User: The target is a carboxypeptidase regulatory-like domain-containing protein from Rufibacter, possibly just one domain: MKPRYQFIFITSLLFLTSCDCYQRVQGKVVDLKSGLPLENVSVSNPVKENSKTETDSLGQFELAGISGGFSCPPMSVVVEKAGFKRLETSIPAGGFQVIKLEKSE

The starting nanobody, numbered sequentially along its chain, is: QVQLVESGGGLVQAGGSLRLSCAASRSALGLADMGWYRQAPGKQRELVADIQTNGEIYYADSVKGRFTIARDNAKNTAYLQMNSLKPEDTAVYYCNADPPGQRGERLWGQGTQVTVSS

Co-folded model of the target and the binder:
């Protein structure tokens, strides 16, 4: 009979693993003055490469990404369309927001 | 189901004043951006004034200096004070609310008629 030592690593859920979360945001982009939906508006996350989409014919978009932390932080988004003022804002993860763009004139 | 109810419209002579109110049927709108749009016959609906939850305010150029938007979050109510009214202000005025959250739809009232006679 030979004694054997076996160390069992207890997986700690507290700290030694990084927490990733799935950020999914939705929104609708409208013309501030008319209230009408804006199609083909660029919506991008400025801190994630290749995180970009465009609004559909109803002005709607969805953007998703991965972020770290115990809770999903709000997603930063940049909203752009030719002839409109550029807008930067934040949408809570899992949230929806109506975004109002003002024409550049 | 949340509903917006406008009041305070009516007939007034040019140079007169009206105060529109927009009340939400439930308190869930305390964090909504609120605003007023108007539509005259044969024209597109246009923004008149917008007040955001952070206190930022926008006015259309045509009403700047004459109209004042305010909100009372405790009452879930937005107000539009309309002074120095002109015949071109004649329209149906619609309250709008854009709550943040997962619902996604812009909320609209049924509208209140404002008629300014010369």
């Amino acid at each position: 009979m030979k004694p054997r030592y076996q160390f069992i690593f207890i997986t700690s859920l507290l700290f030694l693993t990084s927490c990733d979360c799935y950020q999914r945001v939705q929104g609708k982009v409208v013309d501030l003055k008319s209230g009408l939906p804006l199609e083909n508006v660029s919506v991008s996350n400025p801190v994630k490469e290749n995180s970009k989409t465009e609004t559909d014919s109803l002005g709607q978009f969805e953007l998703a990404g991965i972020s770290g932390g115990f809770s999903c932080p709000p997603m930063s988004v940049v909203v752009e369309k030719a002839g409109f003022k550029r807008l930067e804002t934040s949408i809570p993860a899992g949230g929806f927001q109506v975004i109002k763009l003002e024409k550049s004139e | 189901q949340v509903q917006l109810v406008e009041s305070g419209g009516g007939l007034v002579q040019a140079g007169g004043s009206l105060r529109l109110s927009c009340a939400a049927s439930r308190s869930a709108l305390g964090l909504a951006d609120m605003g007023w749009y108007r539509q005259a016959p044969g024209k597109q609906r246009e923004l008149v004034a917008d007040i955001q939850t952070n206190g930022e305010i926008y006015y259309a150029d045509s009403v700047k200096g004459r109209f004042t938007i305010a909100r009372d979050n405790a009452k879930n109510t937005a107000y539009l004070q309309m002074n120095s009214l002109k015949p071109e202000d004649t329209a149906v005025y619609y309250c709008n609310a854009d709550p943040p959250g997962q619902r996604g739809e812009r909320l609209w009232g049924q509208g209140t008629q404002v008629t300014v006679s010369s």

How does it sit?

Advisor: Every structure and binding effect here is a computational prediction, not a measurement. The binder's D33 (CDR1), D50 (CDR2) and D98 (CDR3) form salt bridges with target K100. Its framework Y37 and L47, with CDR2's Y58, rest against the target's L32–G35 loop. In CDR3, G101 makes a backbone hydrogen bond with target F96, while R106 lies against target V98 and bonds to the G35 backbone.

User: Would you expect D98I to loosen the binder's hold?

Advisor: Yes, it is predicted to loosen. The aspartate touches target V98 and pairs with K100. Isoleucine cannot form that salt bridge, and the variant has no reliable pose.

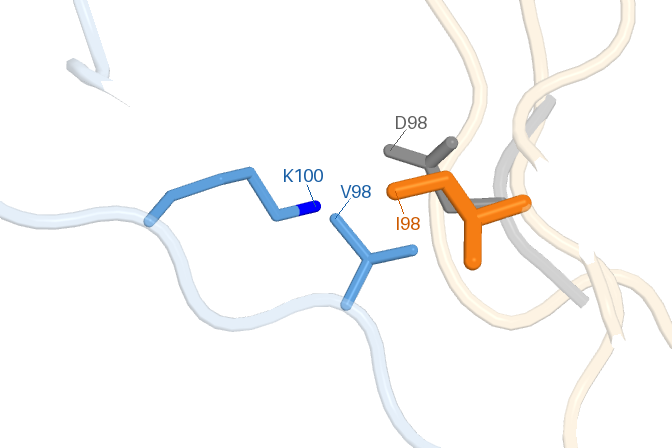
Binder change D98I near target V98 and K100, with the old side chain gray, the new one orange and target residues blue. Throughout, dashed lines are the polar contacts of just the one model drawn; only those that persist from model to model count as bonds in the text.

User: Should I prioritize Y58R when choosing binders to make?

Advisor: No, predicted binding falls. The tyrosine rests on target L32 and K33. Arginine trades that ring for a positive charge near lysines, a plausible mismatch, though its placement is uncertain.

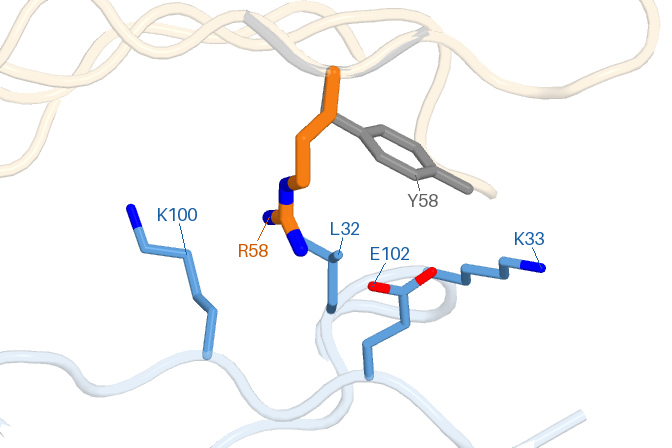
Y58R near target L32, K33, K100 and E102.

User: Could D98N weaken the interaction?

Advisor: Yes, it likely does, and no dependable pose emerges. Asparagine keeps aspartate's size and polarity, which suggests that the charge facing target K100 matters.

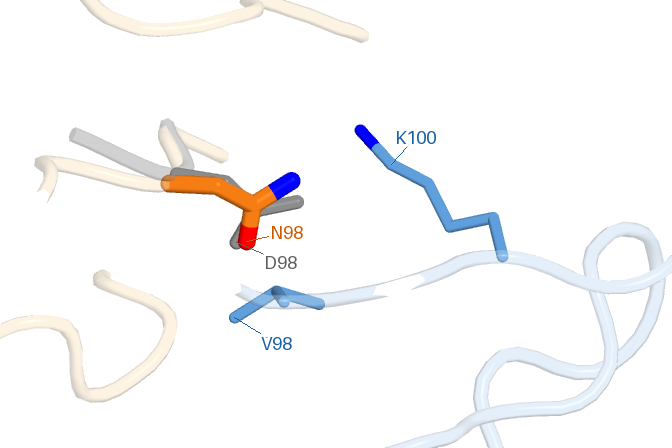
D98N near target V98 and K100.

User: Is the binder improved by P100A?

Advisor: It appears so in the prediction, making this the current lead. Either residue only grazes target F96, but the pose shifts, perhaps because alanine frees the CDR3 backbone. Binder A32 now meets target F96, D33 meets V98 and Y37 meets K33. The binder gives up L47's contact with K33 and G101's bond to F96, and its D98 switches from target K100 to K28.

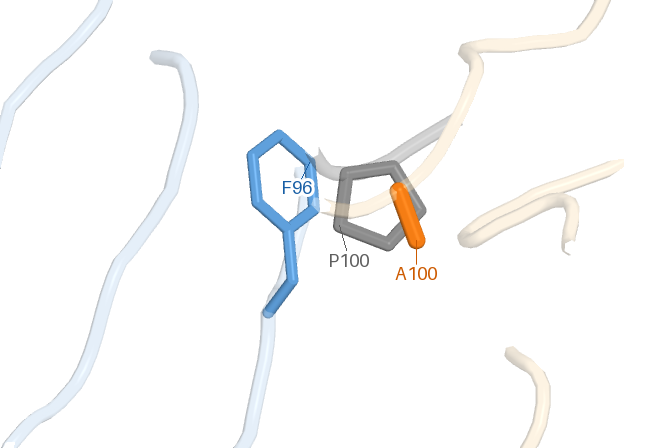
P100A beside target F96.

User: How do R103T, G104S and R106K together change affinity?

Advisor: They probably lower it. In CDR3, position 103 loses its salt bridge with target D56, 104 its backbone bond to K28, and 106 its contacts with K28 and V30 and bond to G35. New hydrogen bonds from binder Y37 apparently cannot compensate, and no single change can be blamed.

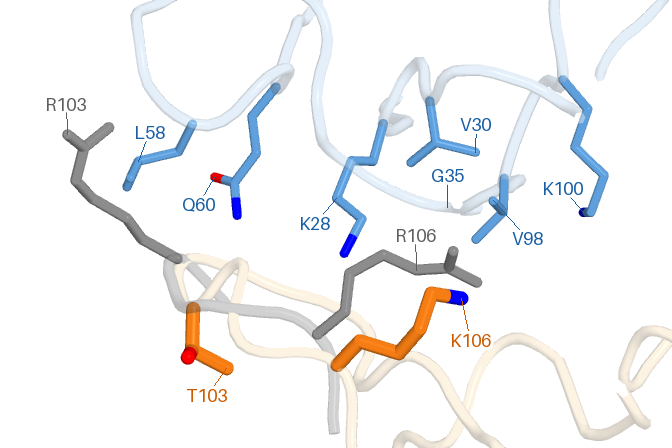
R106K and R103T near target K28, V30, G35, L58 and Q60.

User: Would you expect D98F to loosen the hold?

Advisor: Yes, by a large predicted margin, leaving no credible pose. The current lead's aspartate touches target V98 and pairs with K28. A bulky, uncharged ring would leave that lysine without its partner.

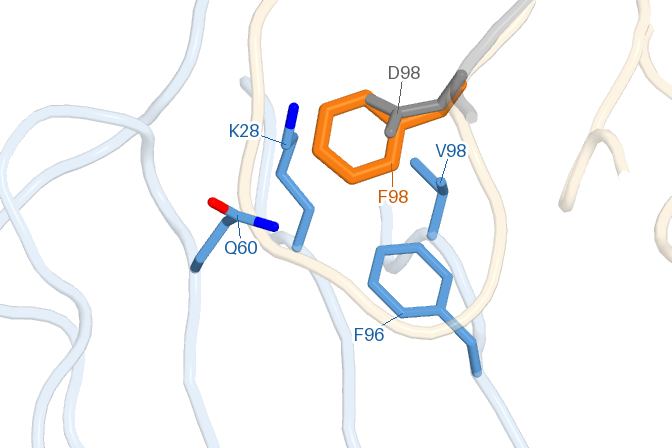
D98F near target K28, Q60, F96 and V98.

User: Should I prioritize P99V with G101L and R106Y?

Advisor: No, predicted binding falls sharply and the pose is unresolved. Binder P99 and G101 only brush the target, but may shape CDR3. R106 lies against target K28 and V30 and bonds to G35, so its loss is another possible cause.

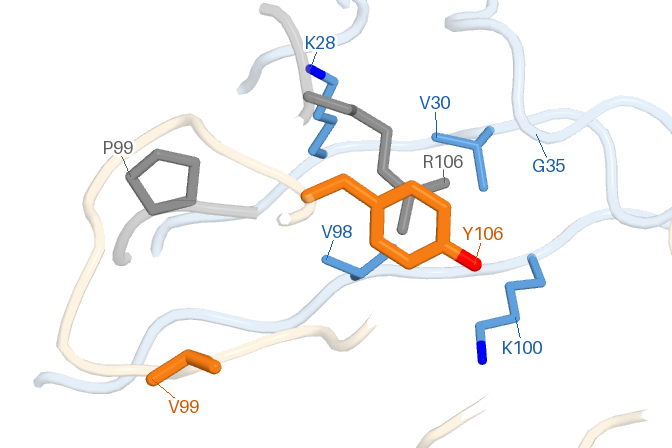
R106Y and P99V near target K28, V30, G35, V98 and K100.

User: Could D50I, P99S and R103K weaken the interaction?

Advisor: Yes, likely by a lot, and the binder cannot be placed reliably. Isoleucine removes binder D50's salt bridge with target K100, serine relaxes the loop, and lysine keeps the charge that faced target D56. Their effects cannot be separated.

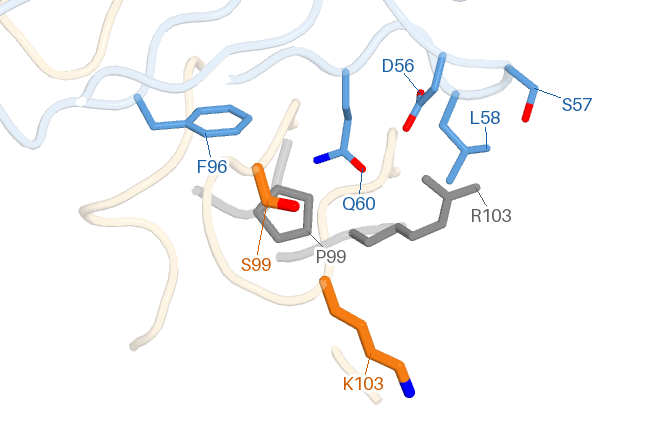
R103K and P99S near target D56, S57, L58, Q60 and F96.

User: Is the binder improved by G104A?

Advisor: It appears so computationally, and it joins P100A in the current lead. The backbone hydrogen bond to target K28 persists, so the contacts don't explain the gain. Alanine may steady the loop by restricting its backbone.

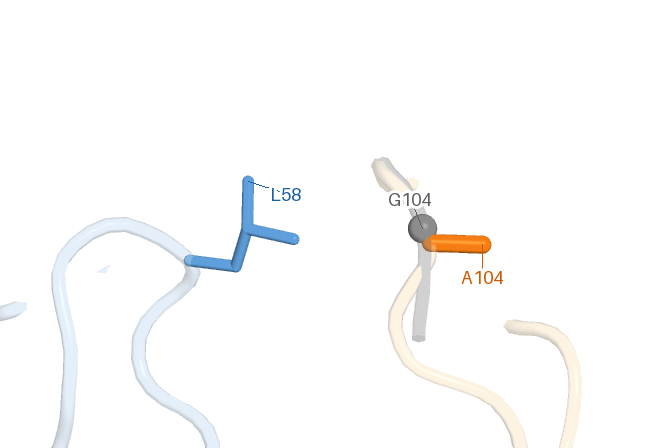
G104A near target L58.

User: How does D98I change affinity in this background?

Advisor: It probably lowers it greatly. Isoleucine still touches target V98 but loses the K28 salt bridge. Binder Y37, R45 and Q102 also lose contacts with target K33, S34 and Q60, respectively, suggesting that the charge pair positions the wider interface.

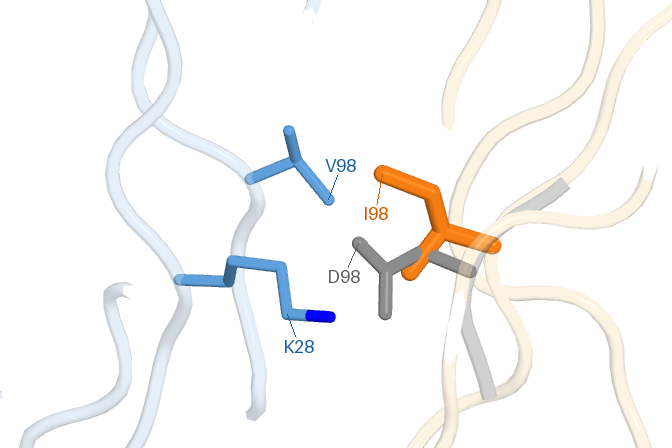
D98I near target K28 and V98.

User: Would you expect D33G, D50S and R103S to loosen the hold?

Advisor: Yes, the predicted loss is large, with no trustworthy pose. These changes remove the acids paired with target K100 and the arginine paired with target D56. Losing them together may be too much, but that says little about each alone.

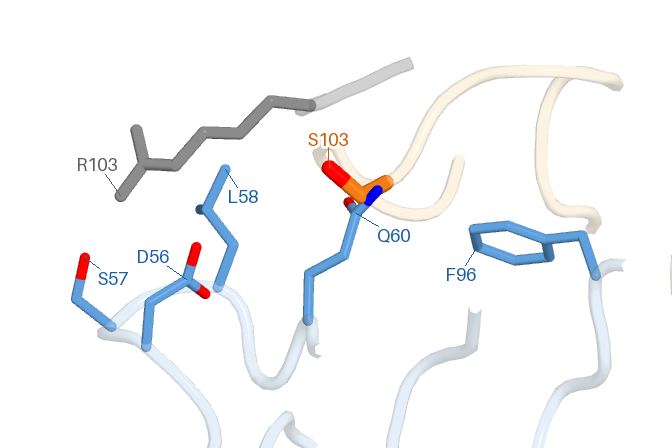
R103S near target D56, S57, L58, Q60 and F96.

User: Should I prioritize R103G?

Advisor: There is no particular reason to; predicted binding is about unchanged, so the current lead stays. Arginine's contacts with target D56, S57 and L58 vanish, while glycine makes a backbone bond to target Q60 as binder Q102 loses its own. The D56 salt bridge therefore looks dispensable.

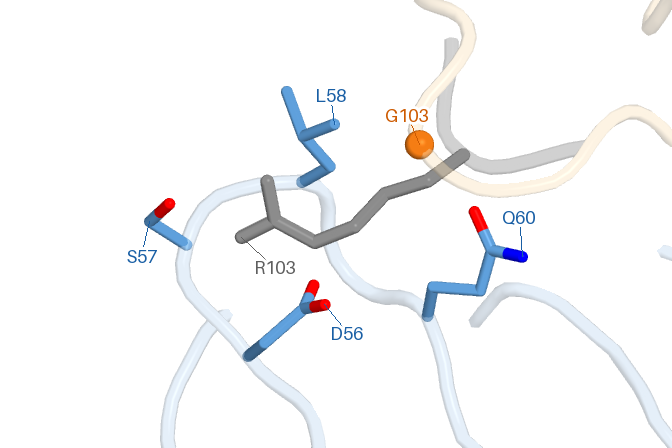
R103G near target D56, S57, L58 and Q60.

User: Could R103I weaken the interaction?

Advisor: Yes, it likely does. Isoleucine finds no lasting contact, and the bonds from binder Q102 to target Q60 and binder E56 to target Q97 disappear. Since glycine is tolerated, the branched side chain may be distorting the loop.

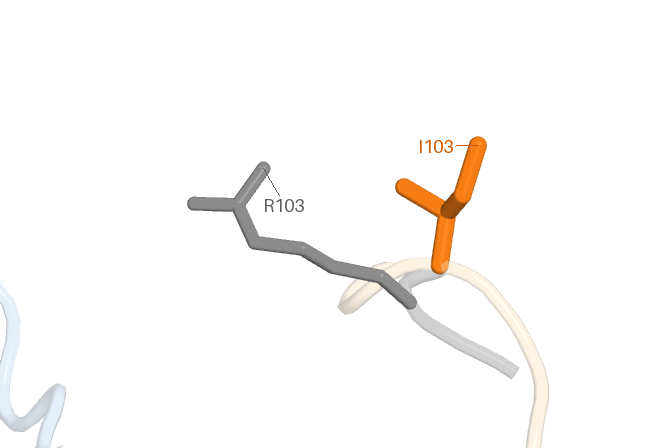
R103I, with no target residue close enough to draw.

User: Is the binder improved by A32V, Q102T and A104L?

Advisor: It appears not; predicted binding is far worse. Binder position 32 leaves target F96, while 102 and 104 lose their backbone bonds to Q60 and K28. CDR2's bonds to target Q97 and V98 also go. Added bulk or branching may unseat the loops, though no change is isolated.

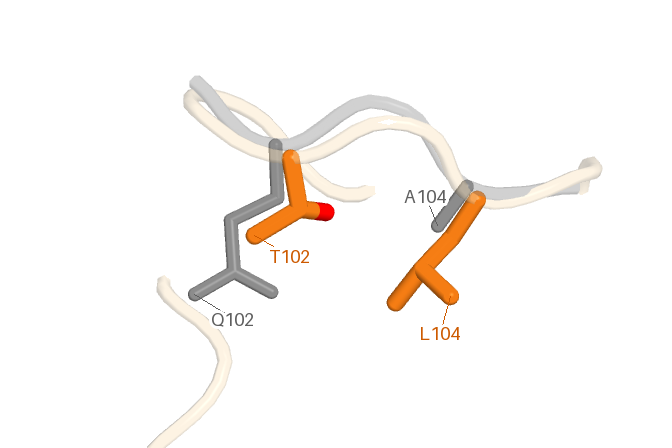
A104L and Q102T, with no target residue close enough to draw.

User: How does R106T change affinity?

Advisor: It probably lowers it steeply, and the pose becomes uncertain. Despite sitting near the like charge of target K100, arginine lies along K28 and V30 and bonds to the G35 backbone. Threonine is presumably too short to do both.

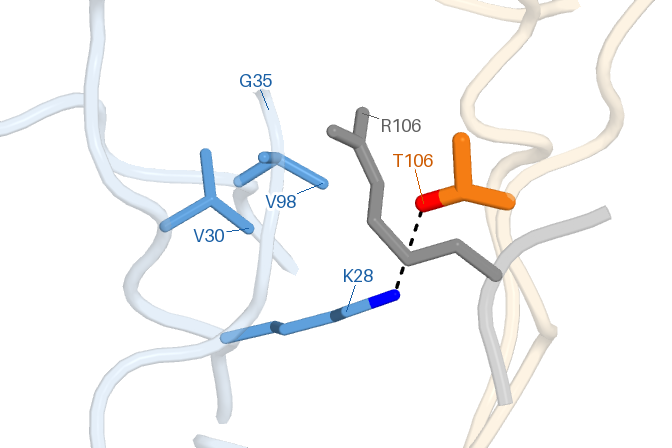
R106T near target K28, V30, G35 and V98.

User: Would you expect G101S to loosen the hold?

Advisor: Yes, considerably in the prediction. Like glycine, serine only skims target F96, yet the pose shifts: binder A32 leaves F96, and Y37 leaves target K33 and S34. CDR3 may need a backbone shape that glycine adopts most easily.

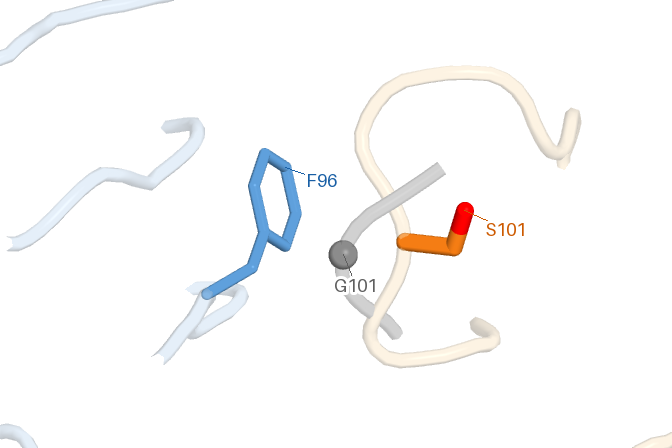
G101S beside target F96.

User: Should I prioritize D33Y with A100P and E105D?

Advisor: Yes, predicted binding rises, and this becomes the current lead, retaining G104A. Binder Y33 keeps the contact with target V98 but gives up the K100 salt bridge. The restored proline rests on target F96, as alanine did, and D105 stays peripheral. Binder Q52 gains contact with target Q97, and T53 and D98 with F96, while A32 and Y37 lose their F96 and K33 contacts. A better fit along this strand may explain the gain, but the credit is shared.

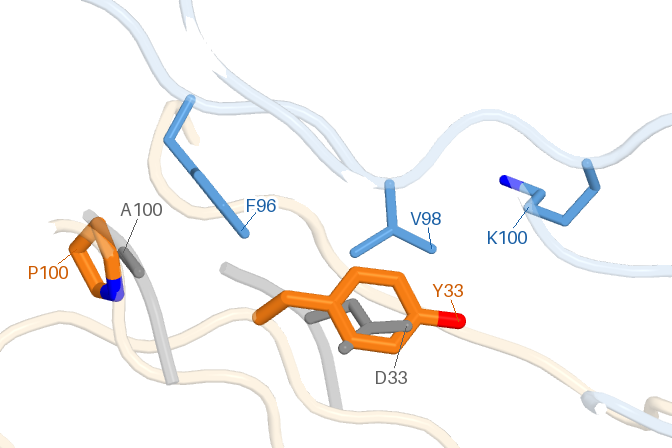
D33Y and A100P near target F96, V98 and K100.

User: Could Q102L weaken the interaction?

Advisor: Yes, it likely does. Leucine lies against target Q26 and Q60, and the backbone bond to Q60 passes to binder R103. Binder A32 regains target F96, but T53 and P100 lose it, and D98 fits less closely against target K28. The new nonpolar contact seems to pull the loops out of position.

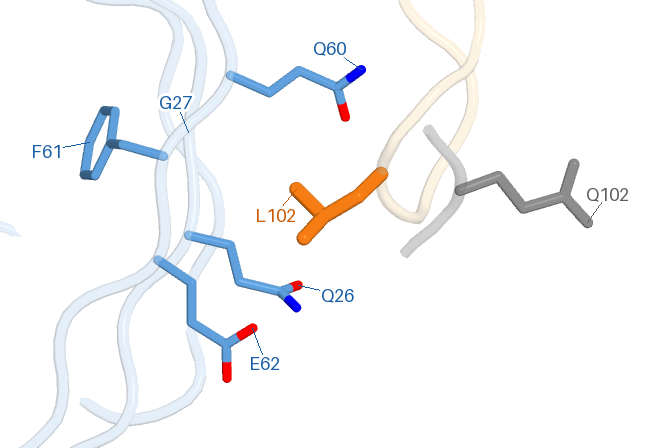
Q102L near target Q26, Q60, F61 and E62.

User: Is the current lead improved by D98F?

Advisor: It appears not; predicted binding is far worse, without a convincing pose. The aspartate nestles against target K28, F96 and V98. Even with those hydrophobic neighbors, a ring apparently cannot replace the K28 salt bridge.

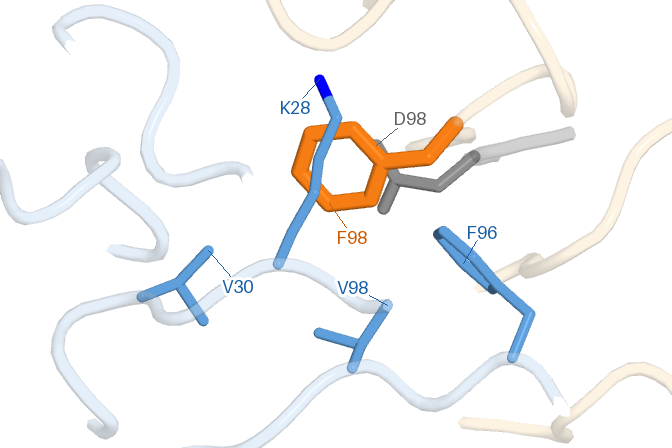
D98F near target K28, V30, F96 and V98.

User: Which design is best overall, and what does this target want?

Advisor: The best carries D33Y, G104A and E105D, with proline back at 100. Its modelled interface is confident, and its predicted binding is far better than the start's: QVQLVESGGGLVQAGGSLRLSCAASRSALGLAYMGWYRQAPGKQRELVADIQTNGEIYYADSVKGRFTIARDNAKNTAYLQMNSLKPEDTAVYYCNADPPGQRADRLWGQGTQVTVSS

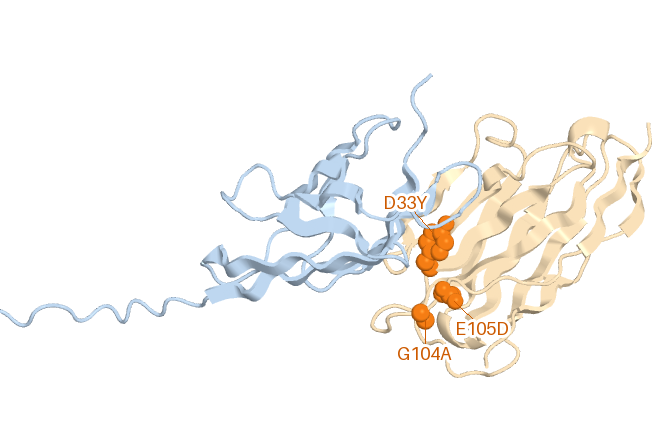
The final complex, with the target pale blue, the binder pale orange and side chains that differ from the start as orange spheres.

The predictions favor an aspartate at binder position 98, paired with target K28 beside F96 and V98, and a long arginine at 106, reaching target V30 and the G35 backbone. Within CDR3 they favor glycine at 101, glutamine at 102 and a small alanine at 104, where the backbones of 102 and 104 bond to target Q60 and K28. Position 103 accepts arginine or glycine.

Elsewhere, they favor tyrosine at binder 58 against target L32. The best design also pairs binder D50 with target K100, sets Y33 against V98, and bonds Q52, T53 and E56 to the F96–V98 strand, though none of these is tested alone. Avoid neutralizing binder D98, shortening R106, adding a side chain at 101, or placing leucine at 102, isoleucine at 103 or arginine at 58.